Biochemist: The target is a bacterial response regulatory domain-containing protein.

Target sequence: MKSILIVEDDSFLSDMYQTKFLSAGYDVRVADDGEQCLQALKDGFRPDVMLLDVVMPRMDGIELLAAVKKDDNFKNIPVILLTNLGQESDIKRGMEMGAVDYLVKAHFTPSEVARKVEEIMKTRG

Starting nanobody, numbered sequentially: QVQLQESGGGLVQAGGSLRLSCAKSGRTLGITVMGWFRQAPGKEREFVAAISARNGIPNYADSVKGRFTILRDKGMNTAYLQMNSLEPEDTAVYYCAALASSGKSGLTEQFWGQGTQVTVSS

The predicted pose of the binder on its target:
């Protein structure tokens, strides 16, 4: 069973992702900010993939990505960024920091996000 | 901590119906999704149905659409799986699952019940 850590502070959107990844057979965990995310990793959770929303109130997703990729214990976790329209500079920075891909939320329904994550994970398999 | 208990399983003739229940107990900060999975002998566990606590929108595996209905009570303390037009291929152990926040961290995690046997005879 593959595992996913979803980092998303919007509870409505998070609920939709939770349902879709559960239905795709994932072991799902959700952090609603960067502190919860980092603590879960420090406590030993090692997801097969992270889905990371770039915009969060206390720590934005690019700052969180940087923290993950700086740590030798976590840097190999595949991270896919969720972004908004108009975030091209954050996308560029995130990809340079080692995100494996990005998805613009306006282009994808939650079902389509789950399918794209599956496609990305298969090509990296 | 969250505990899930399934009930309502049993033996039924093909074409018949069963209603499974999943009762939640234990302390939780909140349930976000409840769902059902099943595992037939010699097969991997597969998704059957799930329902969002917040908006009540259900999601079904293609193999059960039109035959099974997932329902929830208002407080998400109980989820149900109404199974109609049962076929021998529906024979499996059915597991309840929930996504819930129940720990100090507030992290949403996945919890499982112990399972209930459904046997559909021809």
């Amino acid at each position: 069973m593959k595992s996913i850590l979803i980092v998303e502070d919007d509870s409505f959107l998070s609920d939709m992702y939770q349902t879709k990844f559960l239905s795709a057979g994932y072991d799902v965990r959700v952090a609603d900010d960067g502190e919860q995310c980092l603590q879960a990793l420090k406590d030993g959770f090692r997801p097969d993939v992270m889905l990371l929303d770039v915009v969060m109130p206390r720590m934005d997703g690019i700052e969180l990505l940087a923290a993950v990729k700086k740590d030798d214990n976590f840097k190999n976790i595949p991270v896919i960024l969720l972004t908004n329209l108009g975030q091209e500079s954050d996308i560029k920075r995130g990809m340079e920091m080692g995100a494996v891909d990005y998805l613009v939320k306006a282009h994808f329904t939650p079902s389509e996000v789950a399918r794209k994550v599956e496609e990305i994970m298969k090509t990296r398999g | 901590q969250v505990q899930l208990q399934e009930s309502g399983g049993g033996l039924v003739q093909a074409g018949g119906s069963l209603r499974l229940s999943c009762a939640k107990s234990g302390r939780t900060l909140g349930i976000t999704v409840m769902g059902w999975f099943r595992q037939a002998p010699g097969k991997e566990r597969e998704f059957v149905a799930a329902i969002s606590a917040r908006n009540g929108i259900p999601n079904y595996a293609d193999s059960v659409k039109g035959r099974f209905t997932i329902l929830r009570d208002k407080g998400m303390n109980t989820a149900y799986l109404q199974m109609n037009s049962l076929e021998p291929e529906d024979t499996a152990v059915y597991y309840c699952a929930a996504l819930a926040s129940s720990g100090k961290s507030g992290l949403t995690e996945q919890f499982w019940g112990q399972g209930t046997q459904v046997t559909v005879s021809s």

Structural biologist: Every structure and binding outcome here is predicted, and none is measured.

Biochemist: With the starting nanobody as the reference, what does R54W+T108A do?

Structural biologist: It is predicted to be very harmful. In the reference, R54 in CDR2 lies against the target's F12 and forms a salt bridge with its D15. T108 in CDR3 rests on target V30, and their backbones share a hydrogen bond. The mutant cannot be placed reliably on the target, and the two changes' effects cannot be separated.

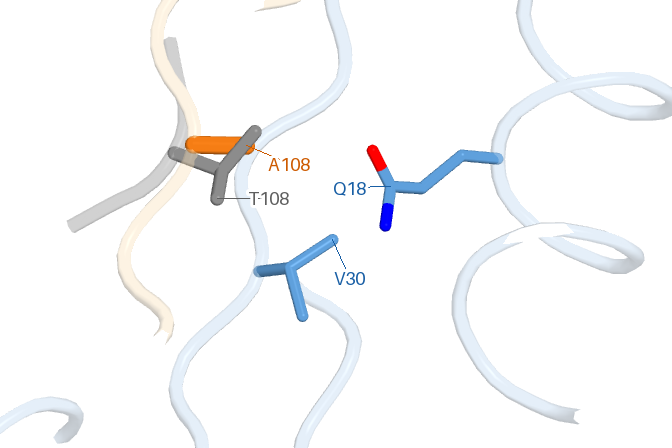
T108A is shown with the old side chain in gray, the new one in orange, and target Q18 and V30 in blue. Here and below, any dashes link polar atoms that lie close in one sampled model; the text follows the consensus of the predictions, so the two can differ.

Biochemist: What about T108S alone?

Structural biologist: Predicted binding is reduced. Serine keeps both the backbone hydrogen bond and the contact with target V30, and contacts even appear elsewhere, including a hydrogen bond from binder S52 to target D15. The contacts don't explain the loss, though threonine's branched side chain may help hold the backbone extended.

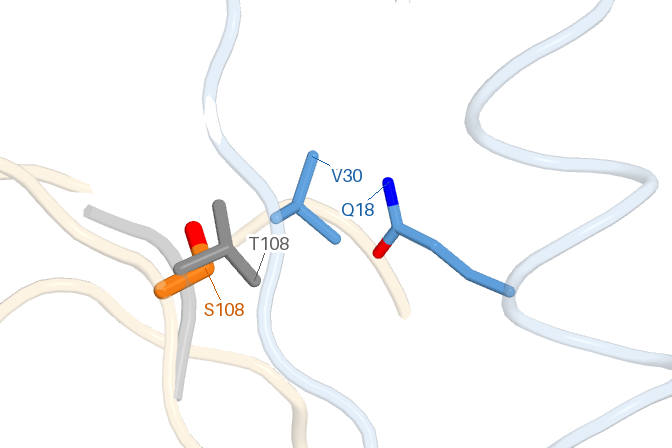
T108S is shown with target Q18 and V30.

Biochemist: How does A50W+T108V compare?

Structural biologist: It is a poorer predicted binder than the reference. Valine preserves both interactions with target V30. In CDR2, A50 only grazes target L22, whereas tryptophan reaches target T19 and S23 and hydrogen-bonds to the latter. Either the added bulk or the missing threonine hydroxyl could be the cost.

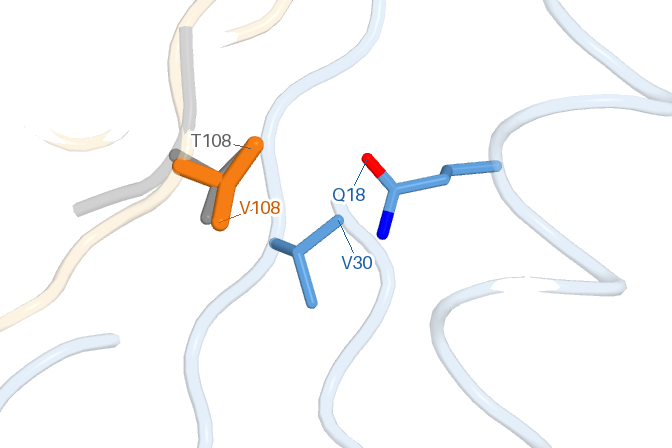
T108V is shown with target Q18 and V30.

Biochemist: And S52R, in CDR2?

Structural biologist: That comes out behind in the prediction. Serine sits at the fringe of target D15 and T19. Arginine settles against T19, but binder R54 loses its packing against target D15, so a second long, positive side chain may disturb the first.

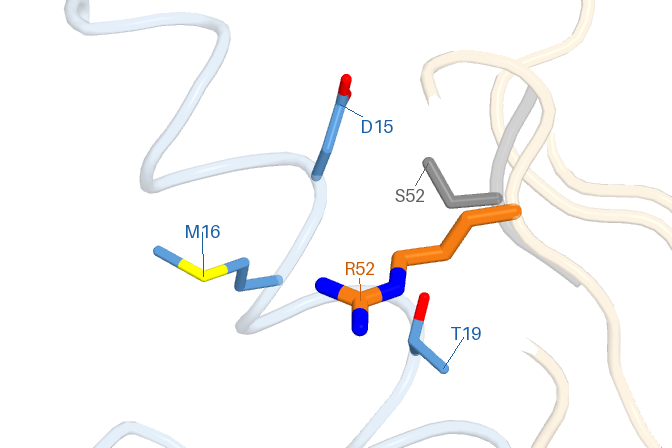
S52R is shown with target D15, M16 and T19.

Biochemist: What happens with T108G?

Structural biologist: It is predicted to be harmful. The backbone hydrogen bond to target V30 disappears, and glycine only skims the target strand from V28 to V30. Its binder neighbours loosen too: L107 loses target V30, and E109 loses target R29. Despite new CDR2 contacts, glycine's flexibility probably makes this stretch a worse partner for the strand.

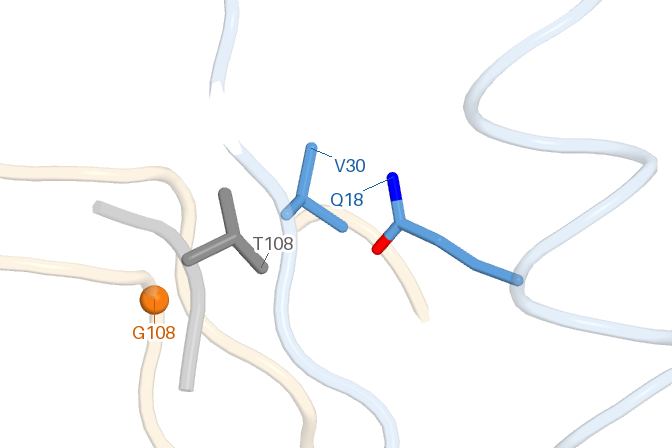
T108G is shown with target Q18 and V30.

Biochemist: Further along CDR3, what does Q110H do?

Structural biologist: Predicted binding is greatly reduced. Q110 hydrogen-bonds to the backbone of target V28, and with histidine no dependable binding arrangement emerges. A rigid, polar ring may fit badly in the space glutamine occupies.

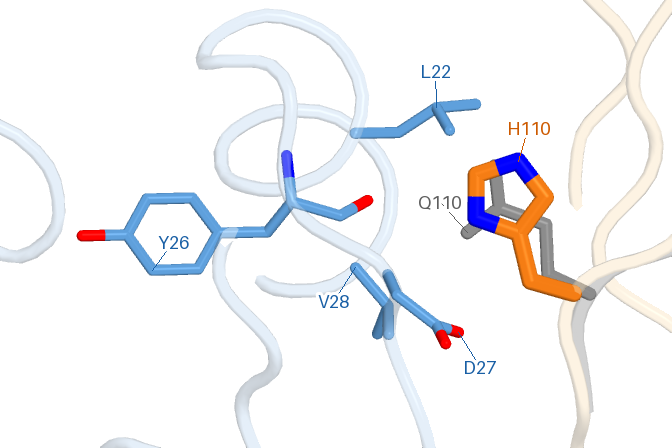
Q110H is shown with target L22, Y26, D27 and V28.

Biochemist: How about L107V?

Structural biologist: It is predicted to be harmless but no improvement, so the starting nanobody remains the reference. Leucine touches target V30, A31 and A40, while valine touches target R29, Q36 and A40, and binder Q110 picks up target L22. That looks like an even trade.

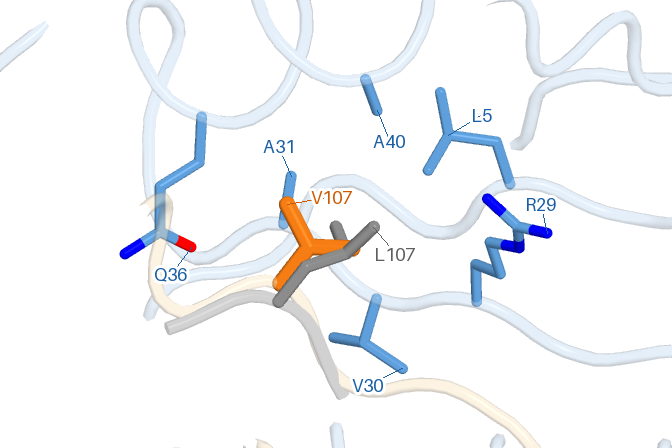
L107V is shown with target R29, V30, A31, Q36 and A40.

Biochemist: What comes of T32S+S101R?

Structural biologist: Predicted binding is improved, and this mutant becomes the reference. In CDR1, serine keeps threonine's hydrogen bond to target Q18. In CDR3, S101 has no lasting partner, while arginine just reaches target D32. Binder R54 gains a hydrogen bond to target S11, and binder L107 loses target V30. Attraction to the negative D32 may help, but neither change can be credited alone.

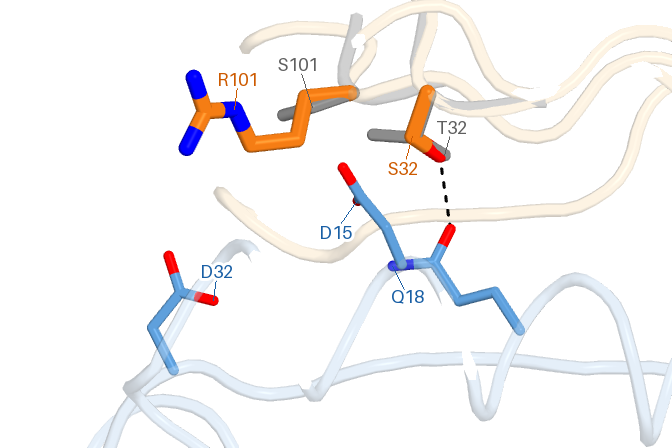
T32S+S101R is shown with target D15, Q18 and D32.

Biochemist: On that background, what about N55D+T108D?

Structural biologist: It comes out far behind in the prediction, without a trustworthy complex. In the reference, binder N55 brushes target F12, and T108 pairs with target V30. Placing negative charges beside these nonpolar residues could be costly at either site.

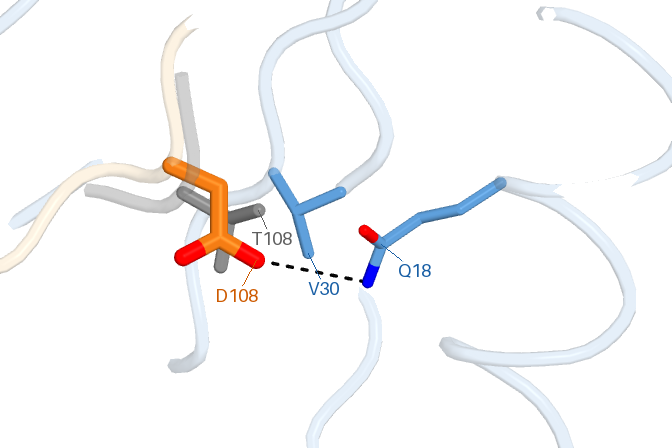
T108D is shown with target Q18 and V30.

Biochemist: And V33A+E109W?

Structural biologist: That is a much poorer predicted binder. V33 in CDR1 lightly contacts the target helix at D15, Q18, T19 and L22, and binder E109 lies along target R29. The mutant's placement is uncertain, so I can only suggest that alanine leaves a gap, or that tryptophan suits the arginine less than glutamate does.

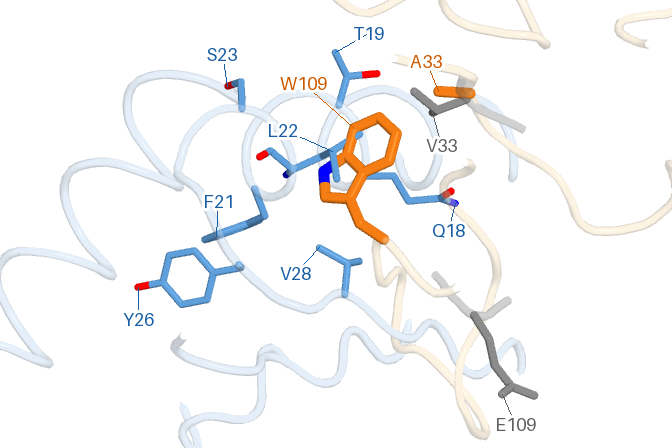
V33A+E109W is laid onto the reference's pose, with target residues including Q18, T19, L22 and V28.

Biochemist: What does G30T+T108A give?

Structural biologist: A large reduction in predicted binding, with no reliable docking. Binder G30 has no persistent target contact, whereas T108 holds target V30. Both mutants containing T108A fare very badly, which casts suspicion on alanine, but replacing glycine could also distort CDR1.

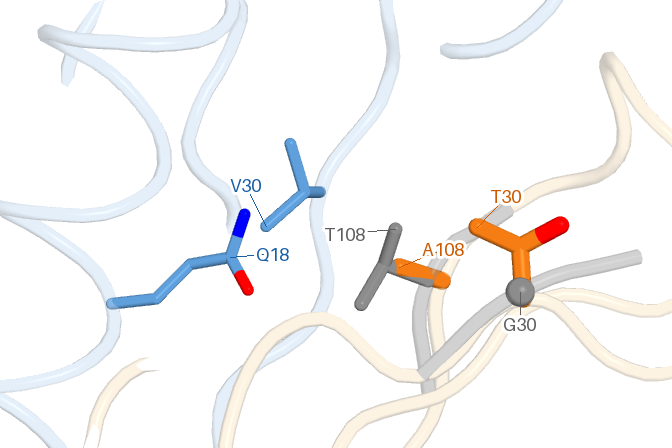
G30T+T108A is shown with target Q18 and V30.

Biochemist: How does R54L+T108F fare?

Structural biologist: It is predicted to be very harmful, and its position on the target is unresolved. Leucine cannot reproduce R54's hydrogen bond to target S11 or its salt bridge with target D15, and phenylalanine may crowd the backbone pairing at target V30. Either could account for the drop.

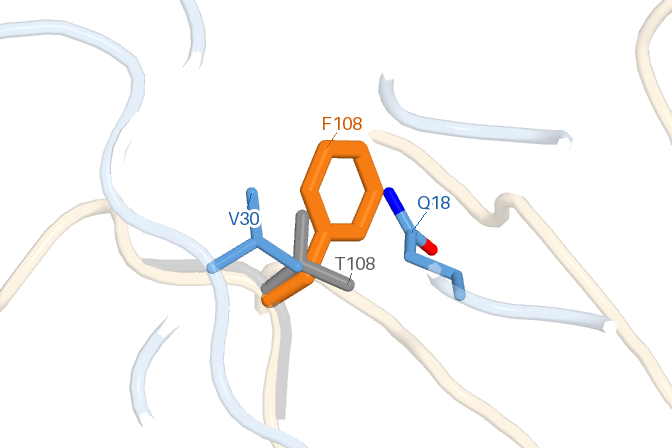
T108F is shown with target Q18 and V30.

Biochemist: What does Q110L do?

Structural biologist: Predicted binding is greatly improved, making this the new reference. Glutamine contacts target L22 and hydrogen-bonds to the backbone of target V28. Leucine gives up that bond and nestles against target L22 and D27, while binder F37 gains target M1. The spot seems to favor an aliphatic side chain, which is cheaper to bury than a polar one. That would also fit histidine's poor showing.

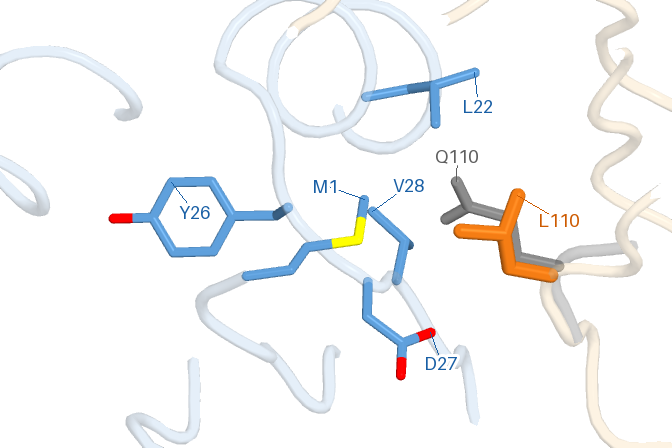
Q110L is shown with target M1, L22, Y26, D27 and V28.

Biochemist: What about G106Q, in CDR3?

Structural biologist: Predicted binding is essentially unchanged, so the change is not kept. Glycine and glutamine both make only glancing contact with target Q36. Binder E109 gains a salt bridge with target R29, and binder R54 fits more closely against target D15, without any evident net benefit.

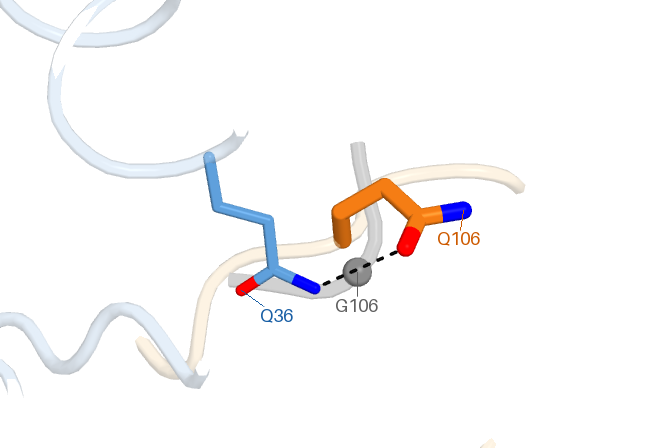
G106Q is shown with target Q36.

Biochemist: And S52T+L107I?

Structural biologist: It comes out ahead in the prediction and becomes the reference. Isoleucine retains leucine's contacts with target A31, Q36 and A40 and adds R29 and V30. Threonine stays peripheral, grazing target D15 and M16 as well as the T19 that serine brushes. Binder I57 gains target F12 and M16, and binder V33 shifts from target L22 to T19, while framework F37 and F47 lose target M1 and L22, respectively. Isoleucine's fit or a resettled CDR2 could be responsible.

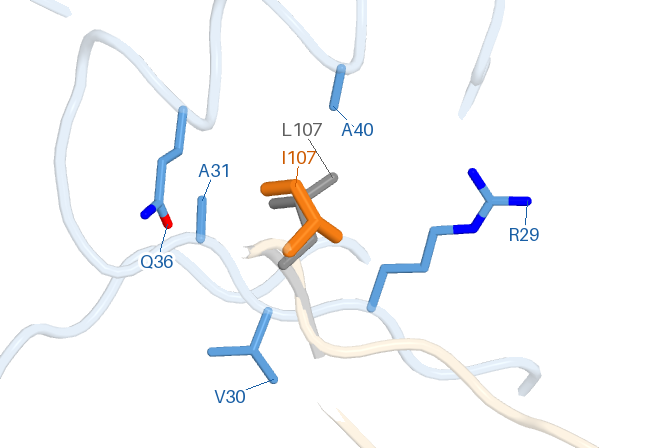
L107I is shown with target R29, V30, A31, Q36 and A40.

Biochemist: Which design is best overall?

Structural biologist: That one, carrying T32S+S52T+S101R+L107I+Q110L. It is a far better predicted binder than the starting nanobody, and its interface is modelled with confidence.

Final sequence: QVQLQESGGGLVQAGGSLRLSCAKSGRTLGISVMGWFRQAPGKEREFVAAITARNGIPNYADSVKGRFTILRDKGMNTAYLQMNSLEPEDTAVYYCAALARSGKSGITELFWGQGTQVTVSS

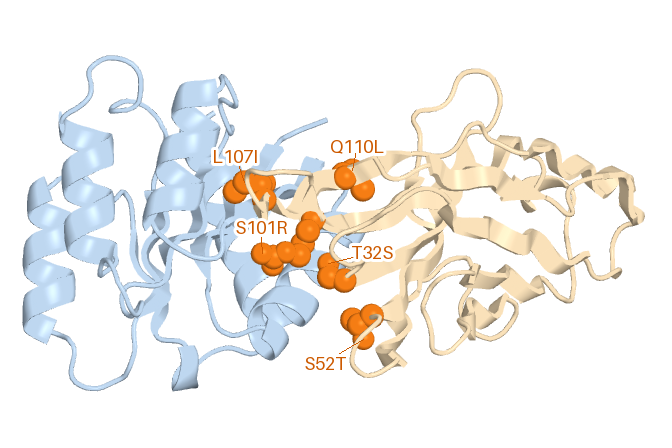
The whole final complex shows the target in pale blue and the binder in pale orange, with side chains that differ from the start as orange spheres.

Biochemist: So what does this target want from a binder?

Structural biologist: The predictions favor a CDR3 that pairs backbone to backbone with target V30, using threonine at binder position 108. On either side they favor aliphatic residues: leucine at 110 against target L22, the clearest single gain, and a branched side chain at 107 near target Q36 and A40. In the final model, binder E109 and R101 add salt bridges to target R29 and D32, respectively.

Along the target helix, the favored design combines polar anchors with nonpolar packing. Binder R54 pairs with target D15, binder S32 hydrogen-bonds to target Q18, and binder N59 to target S23. The binder's V33, F37, F47, I57 and L99 cover the helix, and its W112 meets target M1, though none of these is tested alone.

The predictions argue against serine or glycine at binder position 108, histidine at 110 and arginine at 52. Other replacements of T108, and the loss of binder R54, V33 or E109, also look risky, but that evidence comes only from paired changes. Extra contacts alone do not ensure better predicted binding: the favored designs keep the backbone pairing and charged anchors while refining the nonpolar fit around them.